A nanobody against a LuxR-type domain from Runella

A tryptophan on a helix, with lysines close by, is the landmark of this site on an HTH LuxR-type domain-containing protein from Runella. The structures and binding effects described here come from prediction, and none has been measured.

Target sequence: MTPRDKFFEYDGQRISYREGEVLLACAQGLTIEQTAKKLFISQHTVKTHREKLRLRFSLQGYTKLVWFATKLQPELEKWIK

Starting nanobody: QVQLQESGGGLVQAGGSLRLSCAASGSVSSNNLEGWYRQAPGKQRELLASIFSDGETDYADSVKDRFTISRDNAKNTVYLQINSLKPEDTAVYYCNSLQFGADYSVARYWGQGTQVTVSS

The two are predicted to dock like this:
């Protein structure tokens, strides 16, 4: 189990461990339902994480969120071990 | 299903230029994100440039002054112009296509890669 108080910093903003897991699922092409199943959380919780990330990083729409996730994917993969 | 074919790599002297091409075939969606990556031996694959279906672009800081991504929609082809090449640009260059579905699903496709070797 990985410490949940761990943060990934990007562009002066923090990404929590759970938010990082949701981003990595986005980069892997998982749907909201698939992400919820993988992480053992509700679809509502996945949607909330995605929305918070979009607002925090000013990402307009789903394609920008996926782009953001793919940009960060190598670092997220190292961090989320 | 989408297939991607890279071309345009090769051996070039430092300071030179190449234009890489990525031709797409198959069922290319109107809502997509195309990108160029590279991977040097022993290193992780690195995103260099992206182009959205609406023409918006993004670049990694390491290459933004020297690389330009563009698209020819008539040919279903994405280009990467790589200028002022340095030995550290030596890598296999891959194109990538993310195809977005109406259900918010994403299908990701990779090309086979094209080798760029920059001699000093």
């Amino acid at each position: 189990m990985t410490p949940r108080d761990k943060f990934f910093e990007y562009d002066g903003q923090r990404i929590s461990y759970r938010e990082g897991e949701v981003l990595l699922a986005c980069a892997q092409g998982l749907t909201i339902e698939q992400t919820a199943k993988k992480l053992f959380i509700s679809q509502h919780t996945v949607k909330t994480h995605r929305e918070k990330l979009r607002l925090r990083f000013s990402l307009q729409g789903y394609t920008k969120l996926v782009w953001f996730a793919t940009k960060l994917q190598p670092e997220l993969e190292k961090w989320i071990k | 299903q989408v297939q991607l074919q890279e071309s345009g790599g090769g051996l070039v002297q430092a300071g030179g230029s190449l234009r890489l091409s990525c031709a797409a075939s198959g069922s290319v969606s109107s809502n997509n994100l195309e990108g160029w990556y590279r991977q040097a031996p022993g290193k992780q694959r690195e995103l260099l440039a992206s182009i959205f279906s609406d023409g918006e672009t993004d670049y990694a800081d390491s290459v933004k002054d020297r690389f330009t991504i563009s698209r020819d929609n008539a040919k279903n082809t994405v280009y990467l112009q790589i200028n002022s090449l340095k030995p550290e640009d030596t890598a296999v260059y891959y194109c990538n296509s993310l195809q977005f579905g109406a259900d918010y699903s994403v299908a990701r496709y990779w090309g086979q890669g094209t080798q760029v070797t920059v001699s000093s």

Numbering runs sequentially along each chain, without an antibody scheme. The tryptophan is the target's Trp67, and the binder meets it with Leu33 of CDR1 and Phe52 and Asp58 of CDR2. Binder Glu56 and Asp58 form salt bridges with target Lys64 and Lys71, while CDR3 spans the target's Tyr62, Thr63, Val66, Ala27 and Gly29. Each candidate alters the binder and is compared with the template, the best design so far.

The first candidate carries F52Y and Y104S, and the modelled interaction gets weaker. Binder Phe52 had rested against target Thr63, Lys64 and Trp67, while Tyr104 lay against Tyr62 and made a backbone hydrogen bond to it. The variant cannot be placed reliably. Either the added hydroxyl or the lost ring could be responsible.

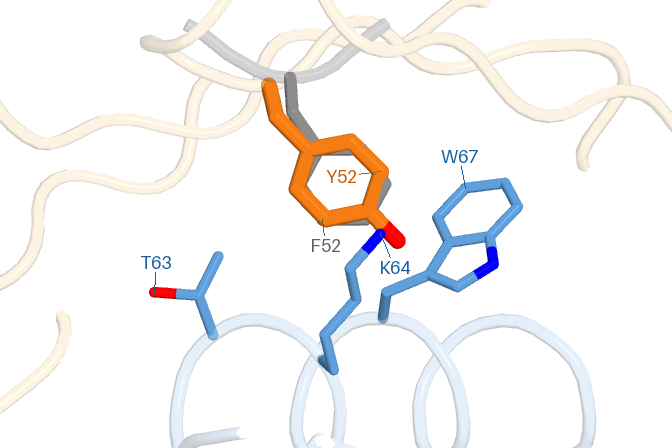
F52Y beside target Thr63, Lys64 and Trp67, with the old side chain gray, the new one orange and target residues blue. Each close-up shows one of several predicted models, with close polar atoms joined by dashes; a bond that most other predictions lack is treated as absent in the text.

N31S with E56D is predicted to be harmless, with no real gain, so the template stays. Binder residue 31 only grazes target Thr63 in either form. Asp56 is a carbon shorter than glutamate but keeps the salt bridge to target Lys64, suggesting that either acid can reach.

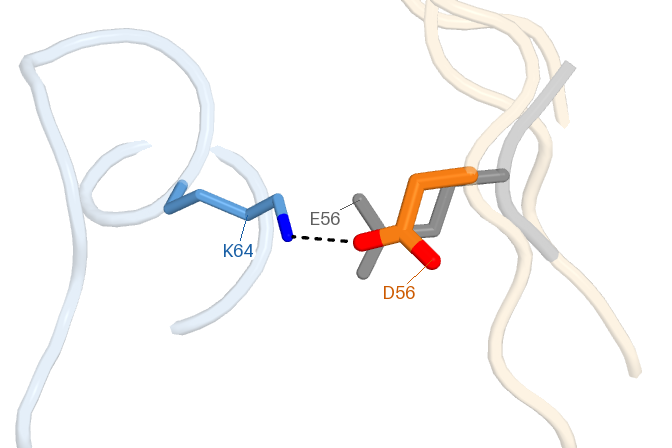
E56D with target Lys64.

With D58P and L98Y, the modelled interaction gets stronger, and both changes enter the template. In CDR3, Leu98 had hardly reached target Val66 and Thr70. The longer tyrosine rests against both and against Ala27, and hydrogen bonds to the Ala27 backbone. Pro58 keeps the contact with target Trp67 but gives up the Lys71 salt bridge. Binder Leu33 also gains contact with Val66, and Arg108 with Gln28. Better filling by the tyrosine is a plausible reason, though proline may contribute.

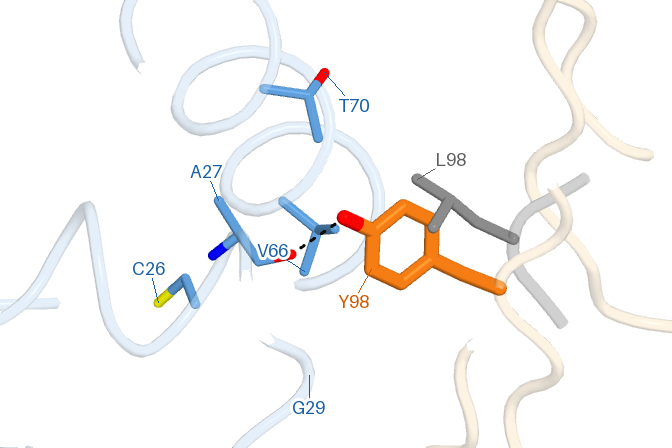
L98Y among target Cys26, Ala27, Gly29, Val66 and Thr70.

F52N and P58A together are predicted to be very harmful. Both binder positions had touched target Trp67, and no dependable binding arrangement emerges. A small amide in place of a ring, and alanine in place of proline, probably leave less nonpolar surface to cover the indole.

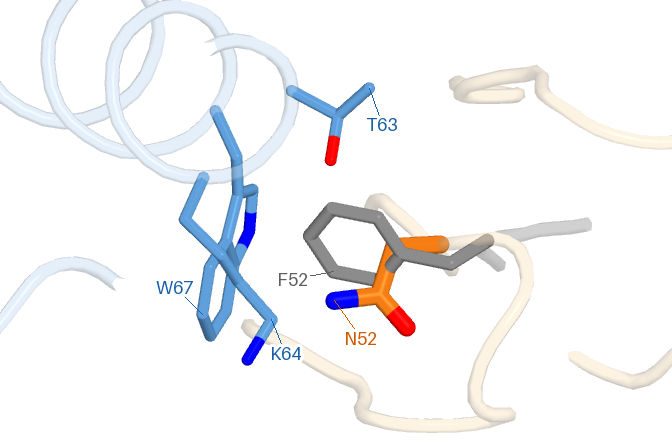
F52N beside target Thr63, Lys64 and Trp67.

Next come E56I and F100N, which make the modelled interaction much weaker. Isoleucine cannot replace the binder's salt bridge to target Lys64, and asparagine lacks the ring that Phe100 had set against Tyr62, Thr63 and Val66. The model finds no convincing placement, and either loss might account for that.

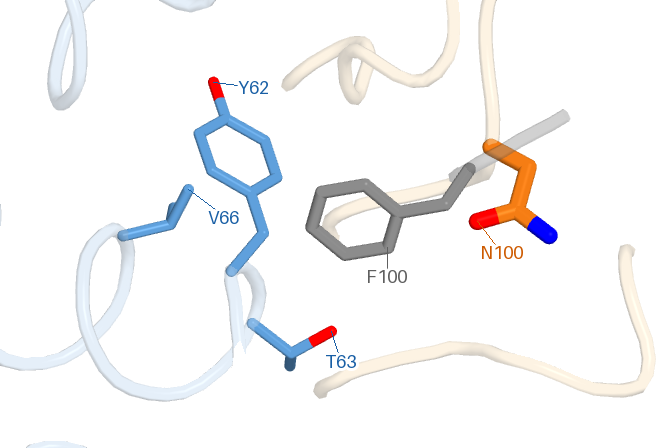
F100N beside target Tyr62, Thr63 and Val66.

Y104D with R108V is predicted to be helpful, and the pair is carried forward. By now binder Tyr104 has no consistent target contact, whereas Asp104 sits against Tyr62. Val108 only brushes target Gln28 and Gly29, giving up the arginine's contact with Gln28 and hydrogen bond to the Ala27 backbone. An acid may suit the surroundings of target Arg50, but no salt bridge appears, and the two changes cannot be separated.

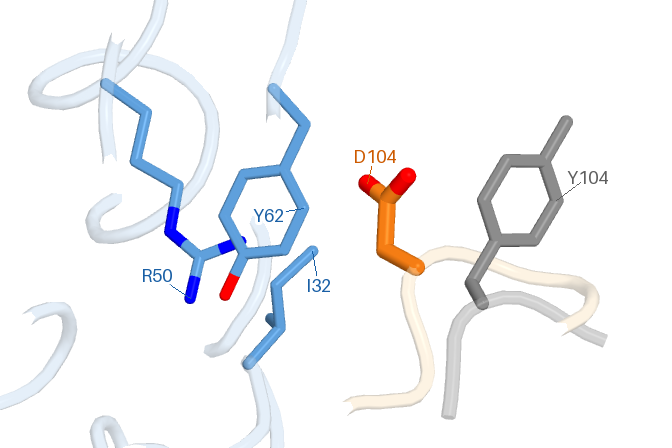
Y104D near target Ile32, Arg50 and Tyr62.

The candidate with Y98V and D104Y has a much weaker modelled interaction. Binder Val98 loses the Ala27 hydrogen bond and scarcely reaches target Val66, and Tyr104 only skims Tyr62. Leu33 loses Val66 too. New contacts from binder Arg45 to target Pro74, and from Leu47 and Ser50 to Trp67, apparently do not compensate.

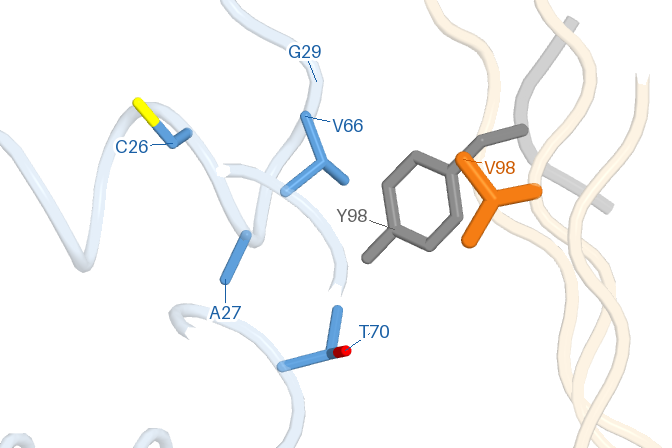
Y98V among target Cys26, Ala27, Gly29, Val66 and Thr70.

Combining L33I with D104Y is predicted to do serious harm. Binder Leu33 had touched target Val66 and Trp67, and Asp104 had touched Tyr62, but the variant has no trustworthy position. Isoleucine branches nearer the backbone and may fit less well, although the change at 104 could be the cause instead.

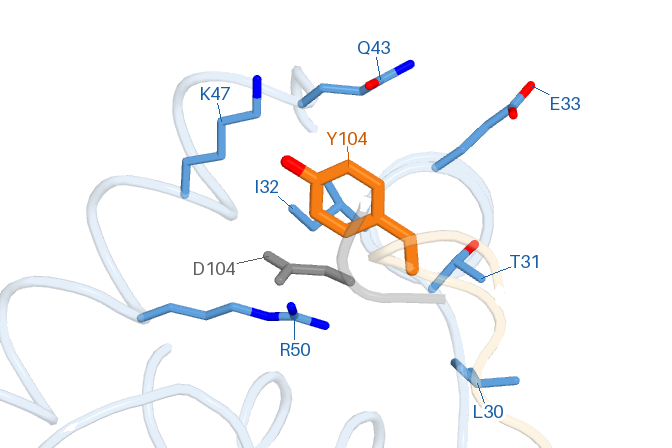
D104Y laid onto the earlier design's pose, near target residues including Ile32, Gln43, Lys47 and Arg50.

For D104F and V106M, the modelled interaction weakens sharply. The nanobody shifts on the target, and its Phe104 makes only glancing contact with Tyr62. Met106 retains target Gly29 but touches Val66, where valine had touched Tyr62. Two bulkier side chains may be more than this stretch of CDR3 can accommodate in place.

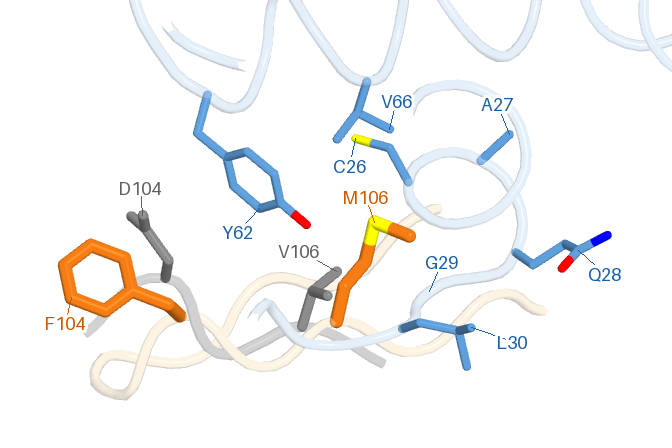
V106M and D104F with target residues including Gly29, Tyr62 and Val66.

L33R plus E56D leaves the modelled interaction far weaker. The binder's placement becomes uncertain. Since Asp56 was tolerated earlier, suspicion falls on Arg33, which puts a long, charged side chain where leucine had met the target's largely nonpolar Val66 and Trp67.

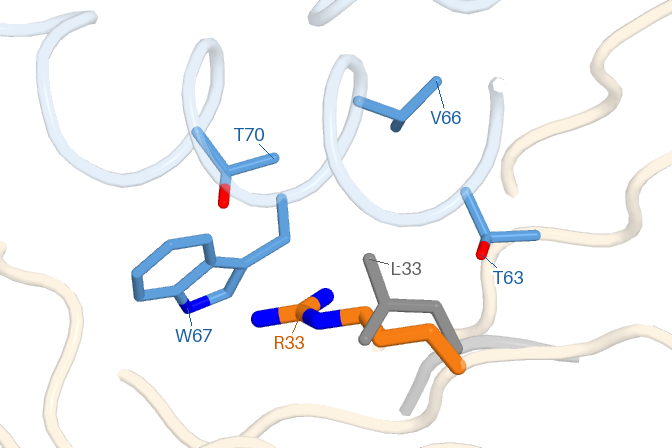
L33R laid onto the earlier design's pose, beside target Thr63, Val66, Trp67 and Thr70.

F100Y and D104E are predicted to be strongly harmful. Yet binder Tyr100 keeps the phenylalanine's contacts with target Tyr62, Thr63 and Val66, and Glu104 stays against Tyr62 while adding a salt bridge to Arg50. The contacts do not explain this result, a reminder that a new ion pair guarantees nothing.

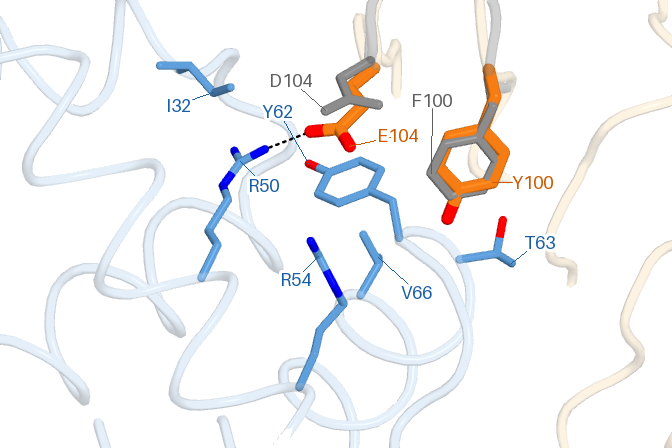
F100Y and D104E with target residues including Arg50, Tyr62, Thr63 and Val66.

With E56Q and Y98V, the modelled interaction falls off steeply. Binder Gln56 holds target Lys64 by a hydrogen bond in place of the salt bridge, and Val98 again just grazes Val66. Binder Leu47 and Ser50 pick up Trp67, while Leu33 loses Val66 and Asp104 loses Tyr62. The similar rearrangement in both Val98 candidates suggests that the tyrosine helps seat the nanobody.

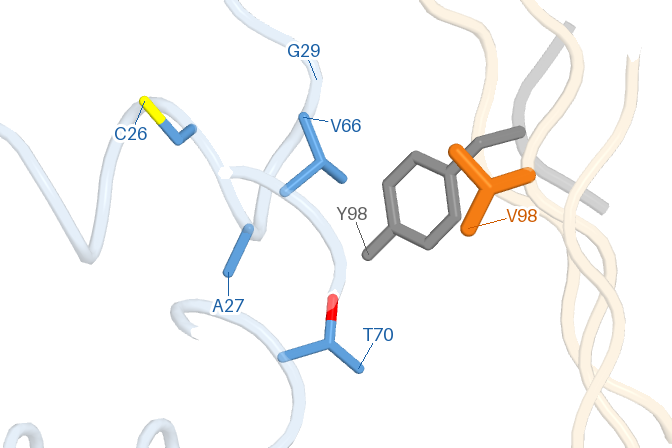
Y98V with target Cys26, Ala27, Gly29, Val66 and Thr70.

The combination of N31I, F52D and D104R is predicted to be very harmful. No reliable complex is found. Binder Asn31 had been marginal, but Asp52 puts a charge where a ring had met target Trp67, and Arg104 reverses the charge near target Arg50 and Lys47. Either could plausibly disrupt the fit.

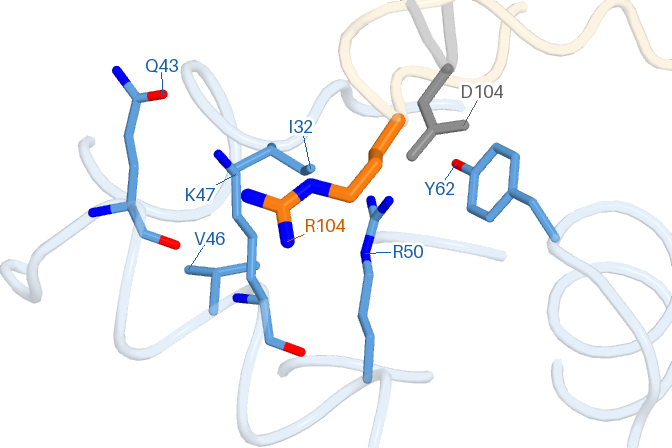
D104R laid onto the earlier design's pose, near target residues including Lys47, Arg50 and Tyr62.

D54S with P58L gives a much weaker modelled interaction. Binder residue 54 makes no lasting target contact in either form, and Leu58 touches Trp67 as proline did, so the contacts offer no explanation. Proline's restraint on the backbone may matter, as may the lost negative charge.

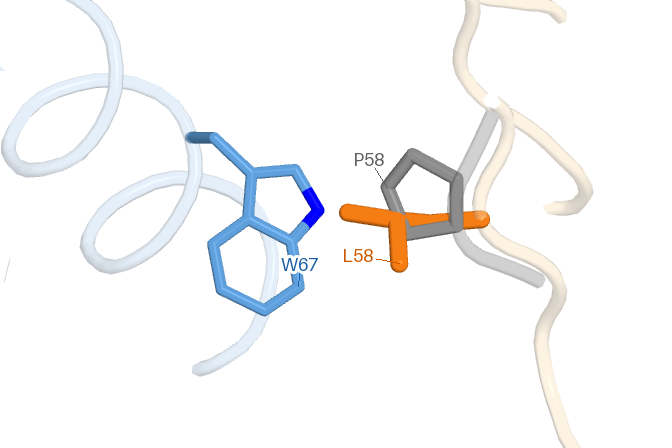
P58L against target Trp67.

Another candidate joins F52D, D104R and V106L, and the predicted harm is large. Besides repeating two charged replacements, it enlarges the binder side chain that had touched target Gly29 and Tyr62. The model cannot settle on a placement, as with every candidate that replaces Phe52, although none changes that residue alone.

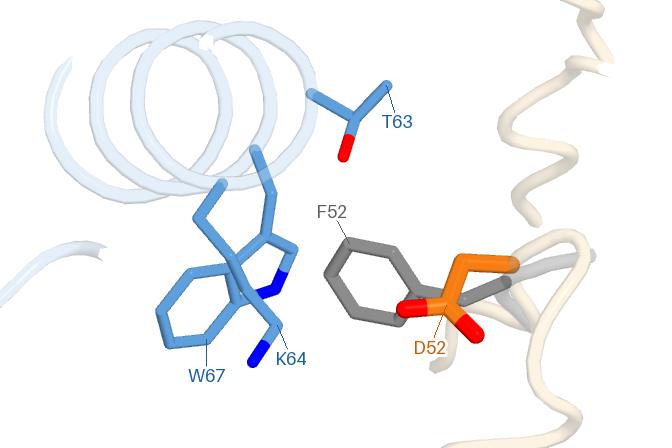
F52D laid onto the earlier design's pose, beside target Thr63, Lys64 and Trp67.

Under E56D, P58N and D104Y, the modelled interaction becomes far weaker. The binder's contacts with target Lys64, Trp67 and Tyr62 give way to an uncertain arrangement. Given the earlier tolerance of Asp56, a polar asparagine beside Trp67 and the loss of Asp104 are the likelier causes.

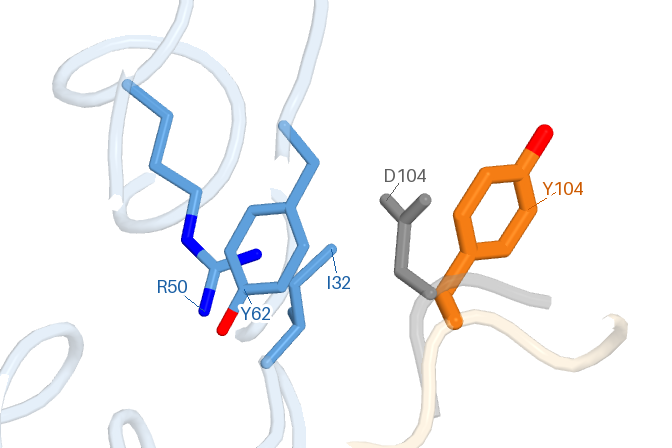
D104Y near target Ile32, Arg50 and Tyr62.

V106A, A107K and V108I make the modelled interaction stronger, and all three join the template. Binder Ala106 trades valine's contacts with target Gly29 and Tyr62 for a hydrogen bond between its backbone and that of Gly29. Ile108 rests against target Gln28, which valine had only brushed, while residue 107 still has no steady partner. Binder Asp104 gains a backbone hydrogen bond to Tyr62, and Ser105 meets target Thr31. The smaller residue at 106 may let the two loops draw closer, though its effect is not isolated.

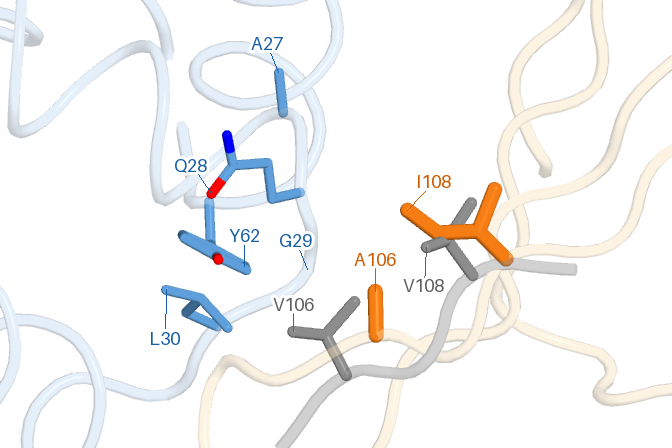
V106A and V108I beside target Ala27, Gln28, Gly29, Leu30 and Tyr62.

This last candidate is the best overall, with a confidently modelled interface and far stronger predicted binding than the start. It carries D58P, L98Y, Y104D, V106A, A107K and R108I.

Final nanobody: QVQLQESGGGLVQAGGSLRLSCAASGSVSSNNLEGWYRQAPGKQRELLASIFSDGETPYADSVKDRFTISRDNAKNTVYLQINSLKPEDTAVYYCNSYQFGADDSAKIYWGQGTQVTVSS

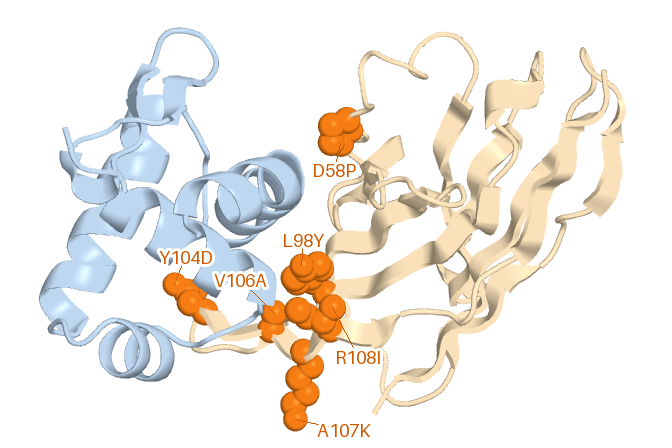
The final complex, with the target pale blue, the binder pale orange and side chains that differ from the start as orange spheres.

The predictions favor nonpolar cover for target Trp67 from binder Leu33, Phe52 and Pro58, with an acid at 56 facing Lys64. In CDR3, they favor Phe100 against target Tyr62, Thr63 and Val66, and Tyr98 spanning Val66 and Thr70 to reach the Ala27 backbone. Further along, the preferred combination is a short acid at 104 beside target Tyr62, a small residue at 106 against Gly29, and isoleucine at 108 against Gln28. Framework Leu47 and Gln44 add contacts with target Lys71 and Lys78.

The predictions argue against charged or polar replacements at binder positions 33, 52 and 100, losing proline at 58, shrinking 98, and larger side chains at 104 and 106. Because changes always came in groups, these preferences are firmest as a combination and more tentative for any single position.